# Reading a nanobody's interface with an AlpA family regulator

The target is an AlpA family transcriptional regulator from Pelomonas saccharophila: MARLLRIESVLAQTGQARTTHYECVAAGTMTSPIKIGPRASAWPDDEVDAIVKARIGGATDDDLRRLVTRLHAERKALAAQREASHAA

The starting nanobody, numbered sequentially along its chain: QVQLQESGGGLVQPGGSLRLSCAASGSKSSRSASGWYRQTPGNQRELVATILSTGSSRYADSLKGRFTISRENAENTVYLQMNSLKPEDTAIYYCKYWSFDDEDHFDEYWGQGTQVTVSS

Computed backbone of the complex, before any changes:
Amino acid sequence: MARLLRIESVLAQTGQARTTHYECVAAGTMTSPIKIGPRASAWPDDEVDAIVKARIGGATDDDLRRLVTRLHAERKALAAQREASHAA
Amino acid sequence: QVQLQESGGGLVQPGGSLRLSCAASGSKSSRSASGWYRQTPGNQRELVATILSTGSSRYADSLKGRFTISRENAENTVYLQMNSLKPEDTAIYYCKYWSFDDEDHFDEYWGQGTQVTVSS
């Protein structure tokens, strides 16, 4: 099930303080948010879950950065699929 | 709206040094982070270093202590000091800026990039 989580829901799942969460986004160990409004951002729940599971499994910061890179690439694939549908 | 301008790239011999600068304009002061990424042709951008508005910094684990990120708060400028440069450091270096405040509000900005070439 795909859901978009606001920051408070993300923090409840990661167990991190708000500042720590944004440090992770900046350091590339959490994905960047998606804009859901002019002053609102959210994170896909499957991405948050994948990162939490990786940490439970003992992932290093480099492991997490590779995972985030892969998750961002998956976002681009979804966008390309949508554009291909419109072009057809 | 924040605009980022990188400078300091160029051609340098192996073993040389360069200092990259990233000046941010148009930003309203708040909680923020800055970082440097690099990209070679055919590859995704990779993180080099990040620094928070608090001064806390982090580096890619593969770095050997050759690169240092720093910031000048009064000028809203972030620097990347690159020492002992090697040919594999050749890449386009991008500045990134994150703005995050007390609200559920998060913005990201990228610079246009500056080329660093390490070659004899």

Every structure and every effect on binding here comes from computation, not experiment.

## 1. D104Y

Q: What is the expected binding outcome of D104Y in the binder's CDR3?

A: Probably diminished binding, so the starting design remains the reference. D104 forms a salt bridge with target R6 and a backbone-to-backbone hydrogen bond with target S41. Tyrosine removes the charge, a likely cause, though the variant cannot be placed reliably.

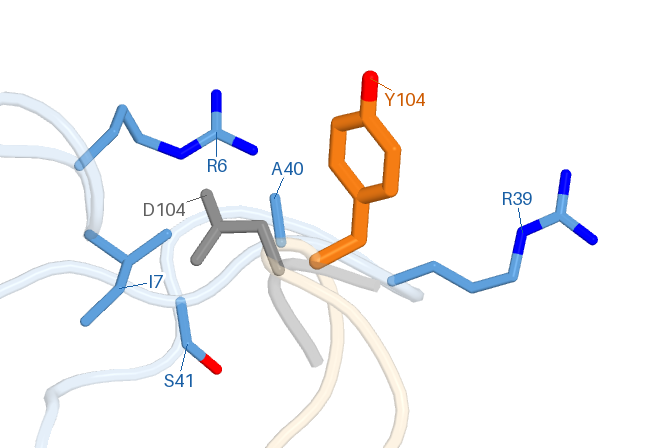
D104Y near target R6, I7 and S41, with the old side chain gray, the new one orange and target residues blue. These views use one predicted model apiece and draw its polar contacts as dashes; the text goes by what most predictions agree on, which may be fewer bonds.

## 2. W98Y and D107E

Q: Do W98Y and D107E, both in CDR3, help or harm predicted binding?

A: Neither, really, and the reference stays. Tyrosine rests on target A26 as tryptophan does. E107 loses aspartate's salt bridge to target K35, suggesting that the bridge is dispensable, unless Y98 compensates.

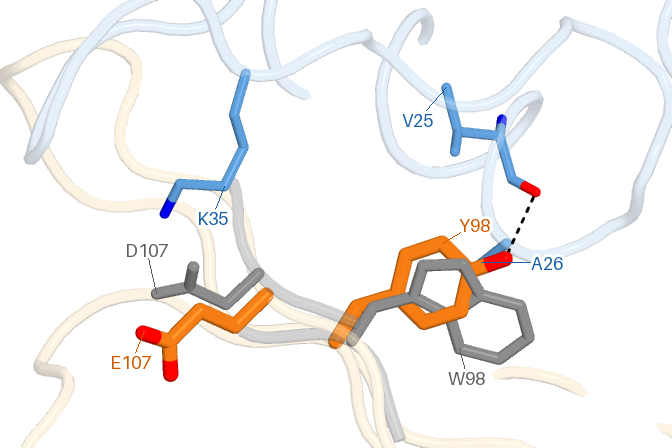
W98Y and D107E with target V25, A26 and K35.

## 3. D104L and F106S

Q: Say we put D104L and F106S into CDR3. Gain, loss, or no real change?

A: A large predicted loss, and neither is kept. Leucine cannot pair with the charge of target R6, and serine lacks the ring that F106 lays against target Y22, V25 and P33. Both may matter, but no trustworthy binding arrangement emerges.

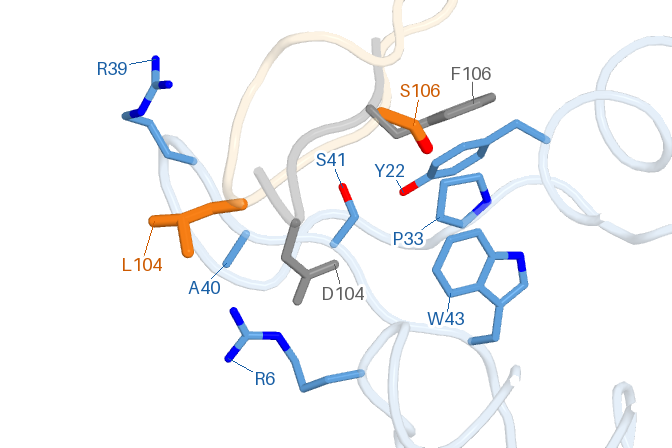
D104L and F106S overlaid on the reference pose, near target R6, Y22, P33 and S41.

## 4. R31Q and D104Y

Q: Is the variant with R31Q and D104Y a stronger binder than the reference?

A: No, it is predicted to be weaker and is dropped. Its placement is uncertain. R31 in CDR1 has no stable contact to lose, and D104Y alone is already unfavorable, so losing the bridge to target R6 could suffice.

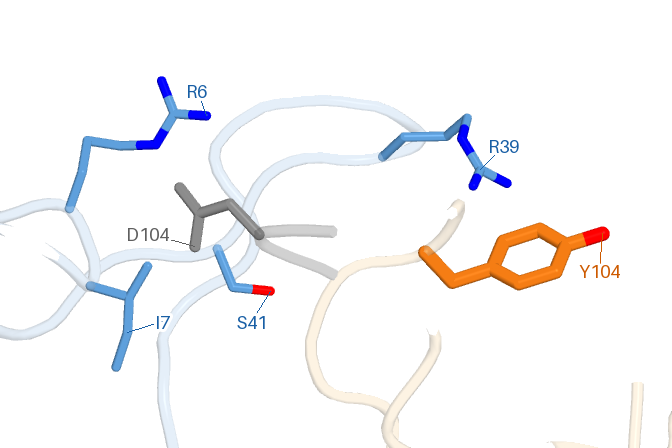
D104Y overlaid on the reference pose, near target R6, I7, R39 and S41.

## 5. F106Y

Q: What does F106Y do to the interaction with the target?

A: Nothing notable; the modelled interaction holds and the reference stays. The ring still covers target Y22, V25 and P33 and now reaches target S32. Its backbone bond to target K35 disappears, as does binder E108's hydrogen bond to target S32. The patch seems to accept either ring.

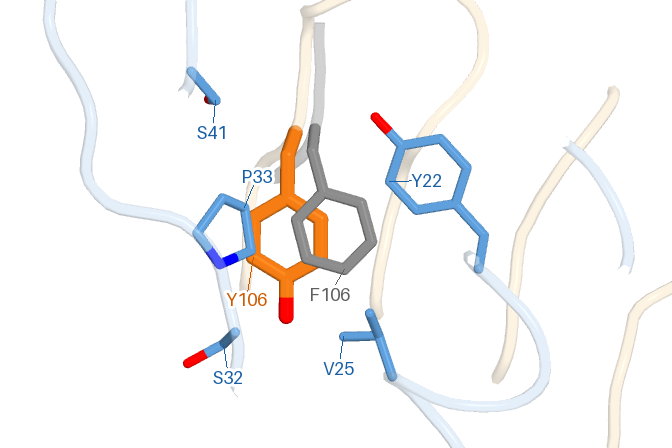
F106Y with target Y22, V25, S32 and P33.

## 6. W98K and F106M

Q: What should we expect from W98K with F106M?

A: Probably greatly diminished binding, so both are discarded. Flexible chains, one of them charged, replace the rings lying on target A26 and on the target's Y22, V25 and P33 patch. Poorer nonpolar packing is plausible, but the complex is too uncertain to show it.

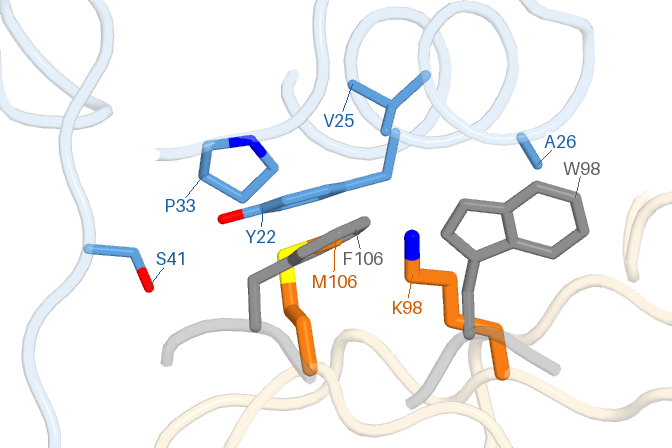
W98K and F106M with target Y22, V25, A26 and P33.

## 7. L52F and S56K

Q: Do L52F and S56K in CDR2 help or harm predicted binding?

A: They help, and this design becomes the reference. F52 keeps leucine's contact with target E23 and extends to target A26. K56 forms a salt bridge with that same glutamate, where serine has no steady partner. Binder T50 also gains a hydrogen bond to target A26's backbone. Broader packing, complementary charge or both could be responsible.

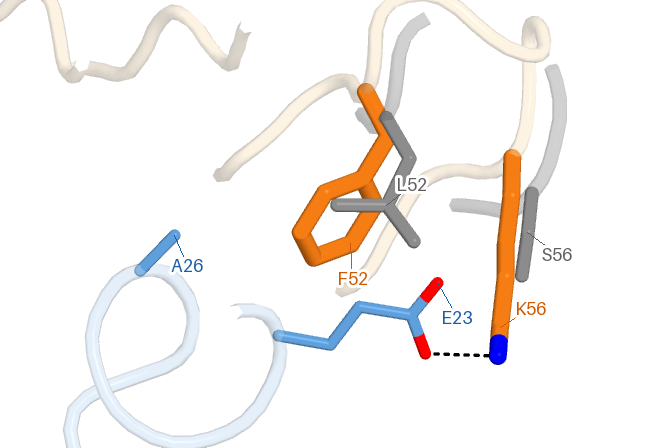
L52F and S56K with target E23 and A26.

## 8. W98D and E103Y

Q: Say we engineer W98D and E103Y into CDR3. Gain, loss, or no real change?

A: A predicted gain, and both join the reference. E103 touches target R18 and Y22 through backbone hydrogen bonds. Y103 keeps the latter bond and lies against target I7, E8 and R18. D98 still meets target A26, although binder T50 and F52 stop packing there. The new aromatic surface is an appealing explanation, but neither mutation is tested alone.

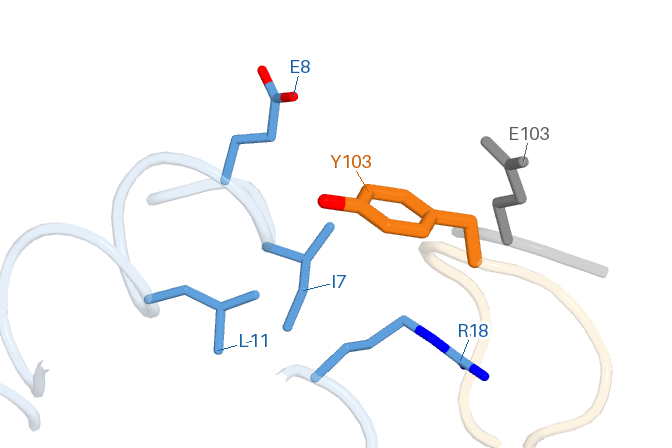
E103Y with target I7, E8, L11 and R18.

## 9. R58Y and F100L

Q: Does the variant with R58Y and F100L bind more strongly than the reference?

A: No, it is predicted to be far weaker and is set aside. In CDR2, R58 grazes target R65, whereas Y58 sits on target A27. In CDR3, L100 still meets target Y22 but loses F100's backbone hydrogen bond to target R18. Perhaps the ring positions the loop, though Y58 may share the blame.

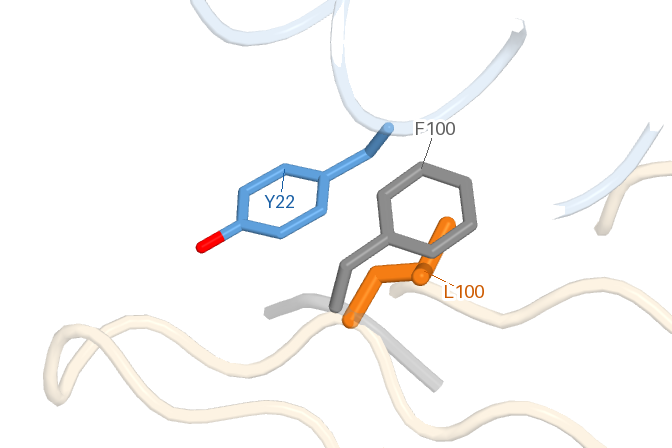
F100L with target Y22.

## 10. F106H

Q: What does F106H do to the interaction?

A: It loosens the modelled interaction, so F106 stays. Histidine keeps target P33 but loses target Y22, V25 and the backbone bond to S41. Since tyrosine is tolerated in an earlier design, the patch seems to need a larger, more hydrophobic ring than histidine's.

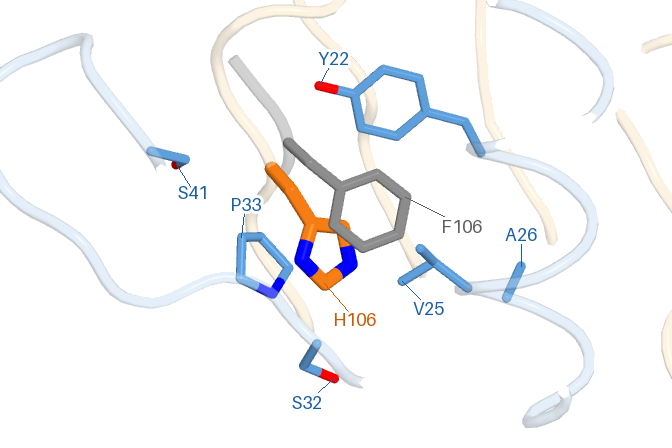
F106H with target Y22, V25, P33 and S41.

## 11. Y59I and F100L

Q: What is the expected outcome of Y59I with F100L?

A: Probably greatly diminished binding, and the reference stands. Position 59 in CDR2 gives up only a glancing touch on target R65. L100 again keeps target Y22 and loses the backbone bond to target R18. The recurrence casts suspicion on F100L without isolating it.

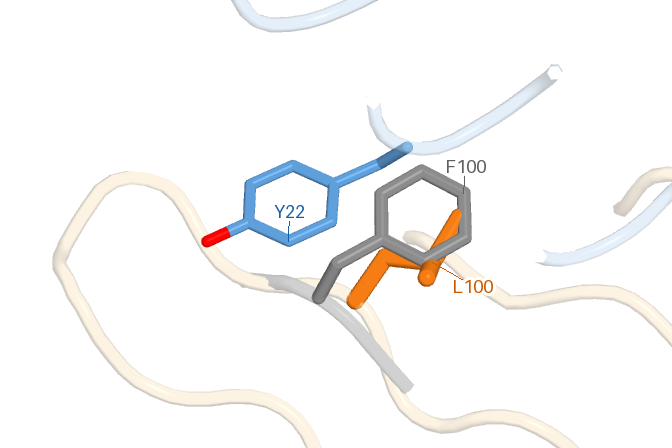
F100L beside target Y22.

## 12. F100I and D102Y

Q: Do F100I and D102Y in CDR3 help or harm predicted binding?

A: They harm it severely, and neither is kept. Isoleucine still touches target Y22, but both positions lose their backbone bonds to target R18. Y102 also forfeits aspartate's salt bridge with target R39 and finds no stable partner. A new bridge from binder D104 to target R18 comes with the loss of its bridge to target R6, suggesting a shifted loop.

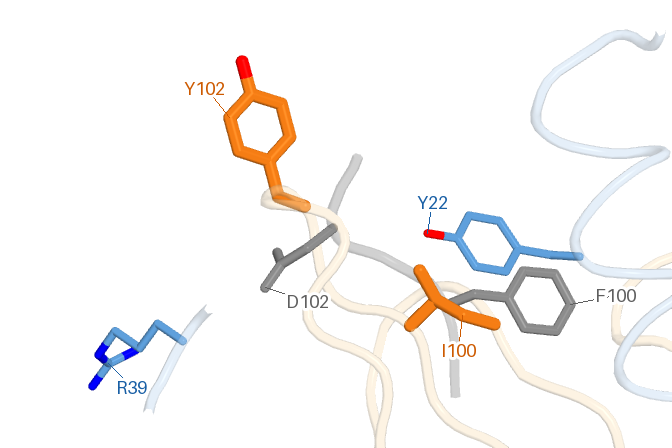
F100I and D102Y with target Y22 and R39.

## 13. F52V and Y59R

Q: Say we build F52V and Y59R into CDR2. Gain, loss, or no real change?

A: A large predicted loss, leaving the reference unchanged. V52 still contacts target E23, and R59 brushes target R65 as tyrosine does. Reduced bulk or repulsion between the arginines might contribute, but these contacts do not explain so large a drop.

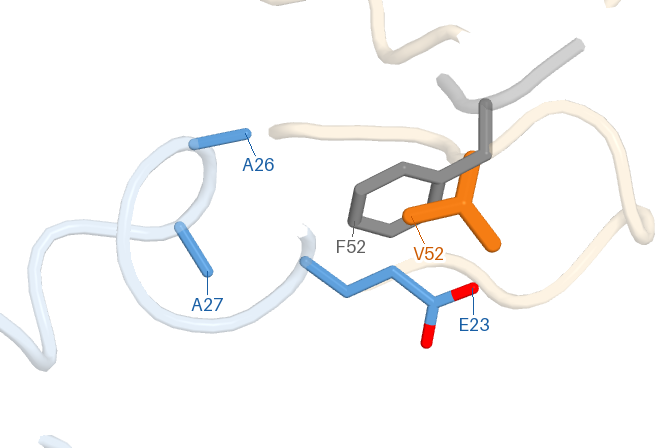
F52V with target E23, A26 and A27.

## 14. D98N and D101Q

Q: Is the CDR3 variant with D98N and D101Q stronger than the reference?

A: No, it is computed to be weaker, so both aspartates stay. N98 keeps the contact with target A26, while Q101 loses a faint one with target R18. Each mutation removes a negative charge, possibly reducing the loop's attraction to the target's arginines.

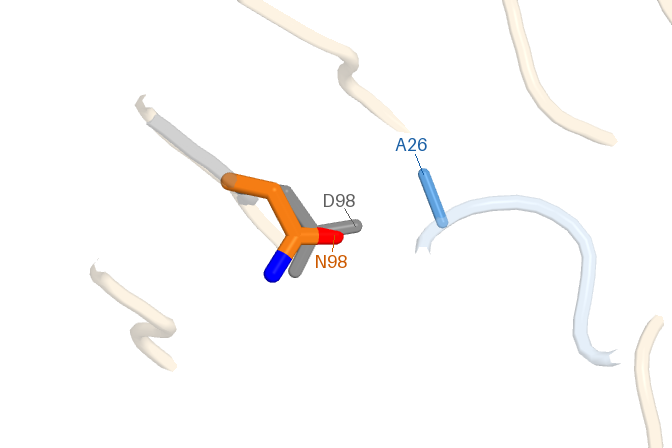
D98N with target A26.

## 15. S32V

Q: What does S32V in the binder's CDR1 do to the interaction?

A: It greatly loosens the predicted interaction and is dropped. Serine has no lasting contact, whereas valine presses on target Y22 and E23. Meanwhile binder D102 loses its bridge to target R39, and binder Y103 its backbone bond to target Y22. Despite gains elsewhere, the branched side chain may crowd CDR3 out of position.

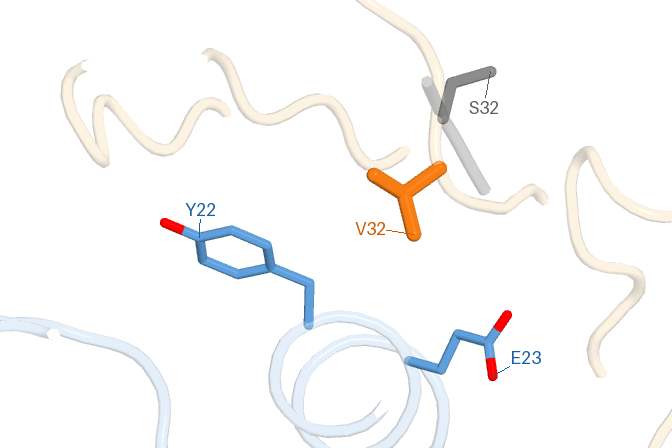
Binder S32V with target Y22 and E23.

## 16. K96R

Q: What binding outcome should we expect from K96R in CDR3?

A: Probably improved binding, and this becomes the reference. Lysine only skims target V25 and A26, while arginine hydrogen-bonds to the backbone of that valine. Binder framework residue Y37 also gains a bond to target G28's backbone. Arginine's longer reach and additional hydrogen-bond donors likely suit this spot.

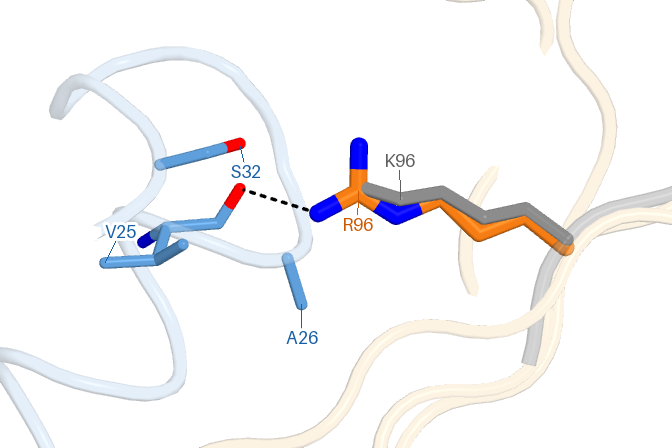
K96R with target V25, A26 and S32.

## 17. D101E and D104T

Q: Do D101E and D104T help or harm predicted binding?

A: They harm it greatly, and neither is kept. E101 retains its charge but loses a light touch on target R18. T104 only skirts the target, giving up the salt bridge to R6, the packing on I7 and the backbone bond with S41. This fits the earlier replacements of D104, though E101 may contribute.

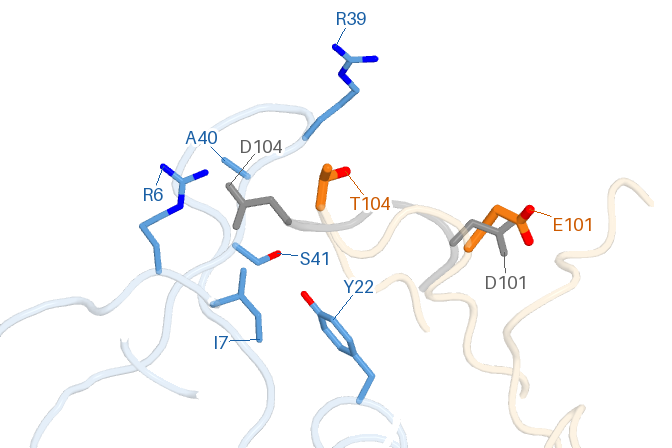
D101E and D104T with target R6, I7, R39 and S41.

## What this target wants

The best design is design 16, carrying L52F, S56K, K96R, W98D and E103Y. It is predicted to bind far better than the starting nanobody, with a confidently modelled interface.

Its sequence: QVQLQESGGGLVQPGGSLRLSCAASGSKSSRSASGWYRQTPGNQRELVATIFSTGKSRYADSLKGRFTISRENAENTVYLQMNSLKPEDTAIYYCRYDSFDDYDHFDEYWGQGTQVTVSS

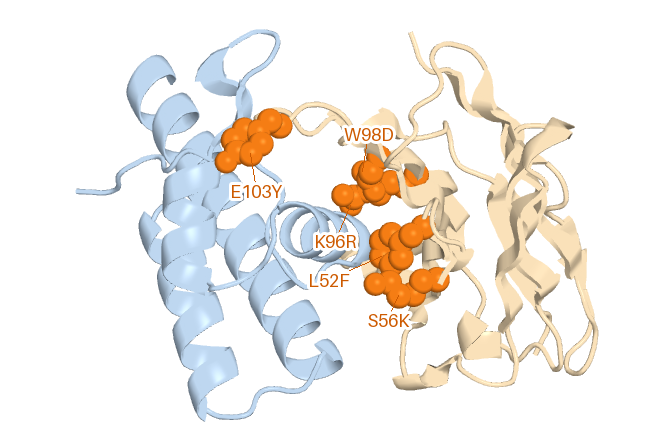
The final complex, with the target pale blue, the binder pale orange and side chains that differ from the start as orange spheres.

The predictions favor a CDR3 that combines acids with aromatic rings. Binder D102 and D104 pair with target R39 and R6, respectively. Phenylalanine or tyrosine at binder position 106 covers target Y22, V25 and P33. Binder F100 lies on target Y22 and E23, and binder Y103 on target I7, E8 and R18. Arginine at binder position 96 reaches the backbone of target V25.

In CDR2, F52 and K56 are favored as a pair near target E23, although the lysine's salt bridge is not seen in the final model.

The predictions argue against replacing binder D104, putting a smaller or nonaromatic side chain at 106, or placing valine at 32. Aliphatic residues at binder position 100, neutral residues at 98 and 101 together, and F52V with Y59R also look unfavorable, though that evidence comes only from paired mutations.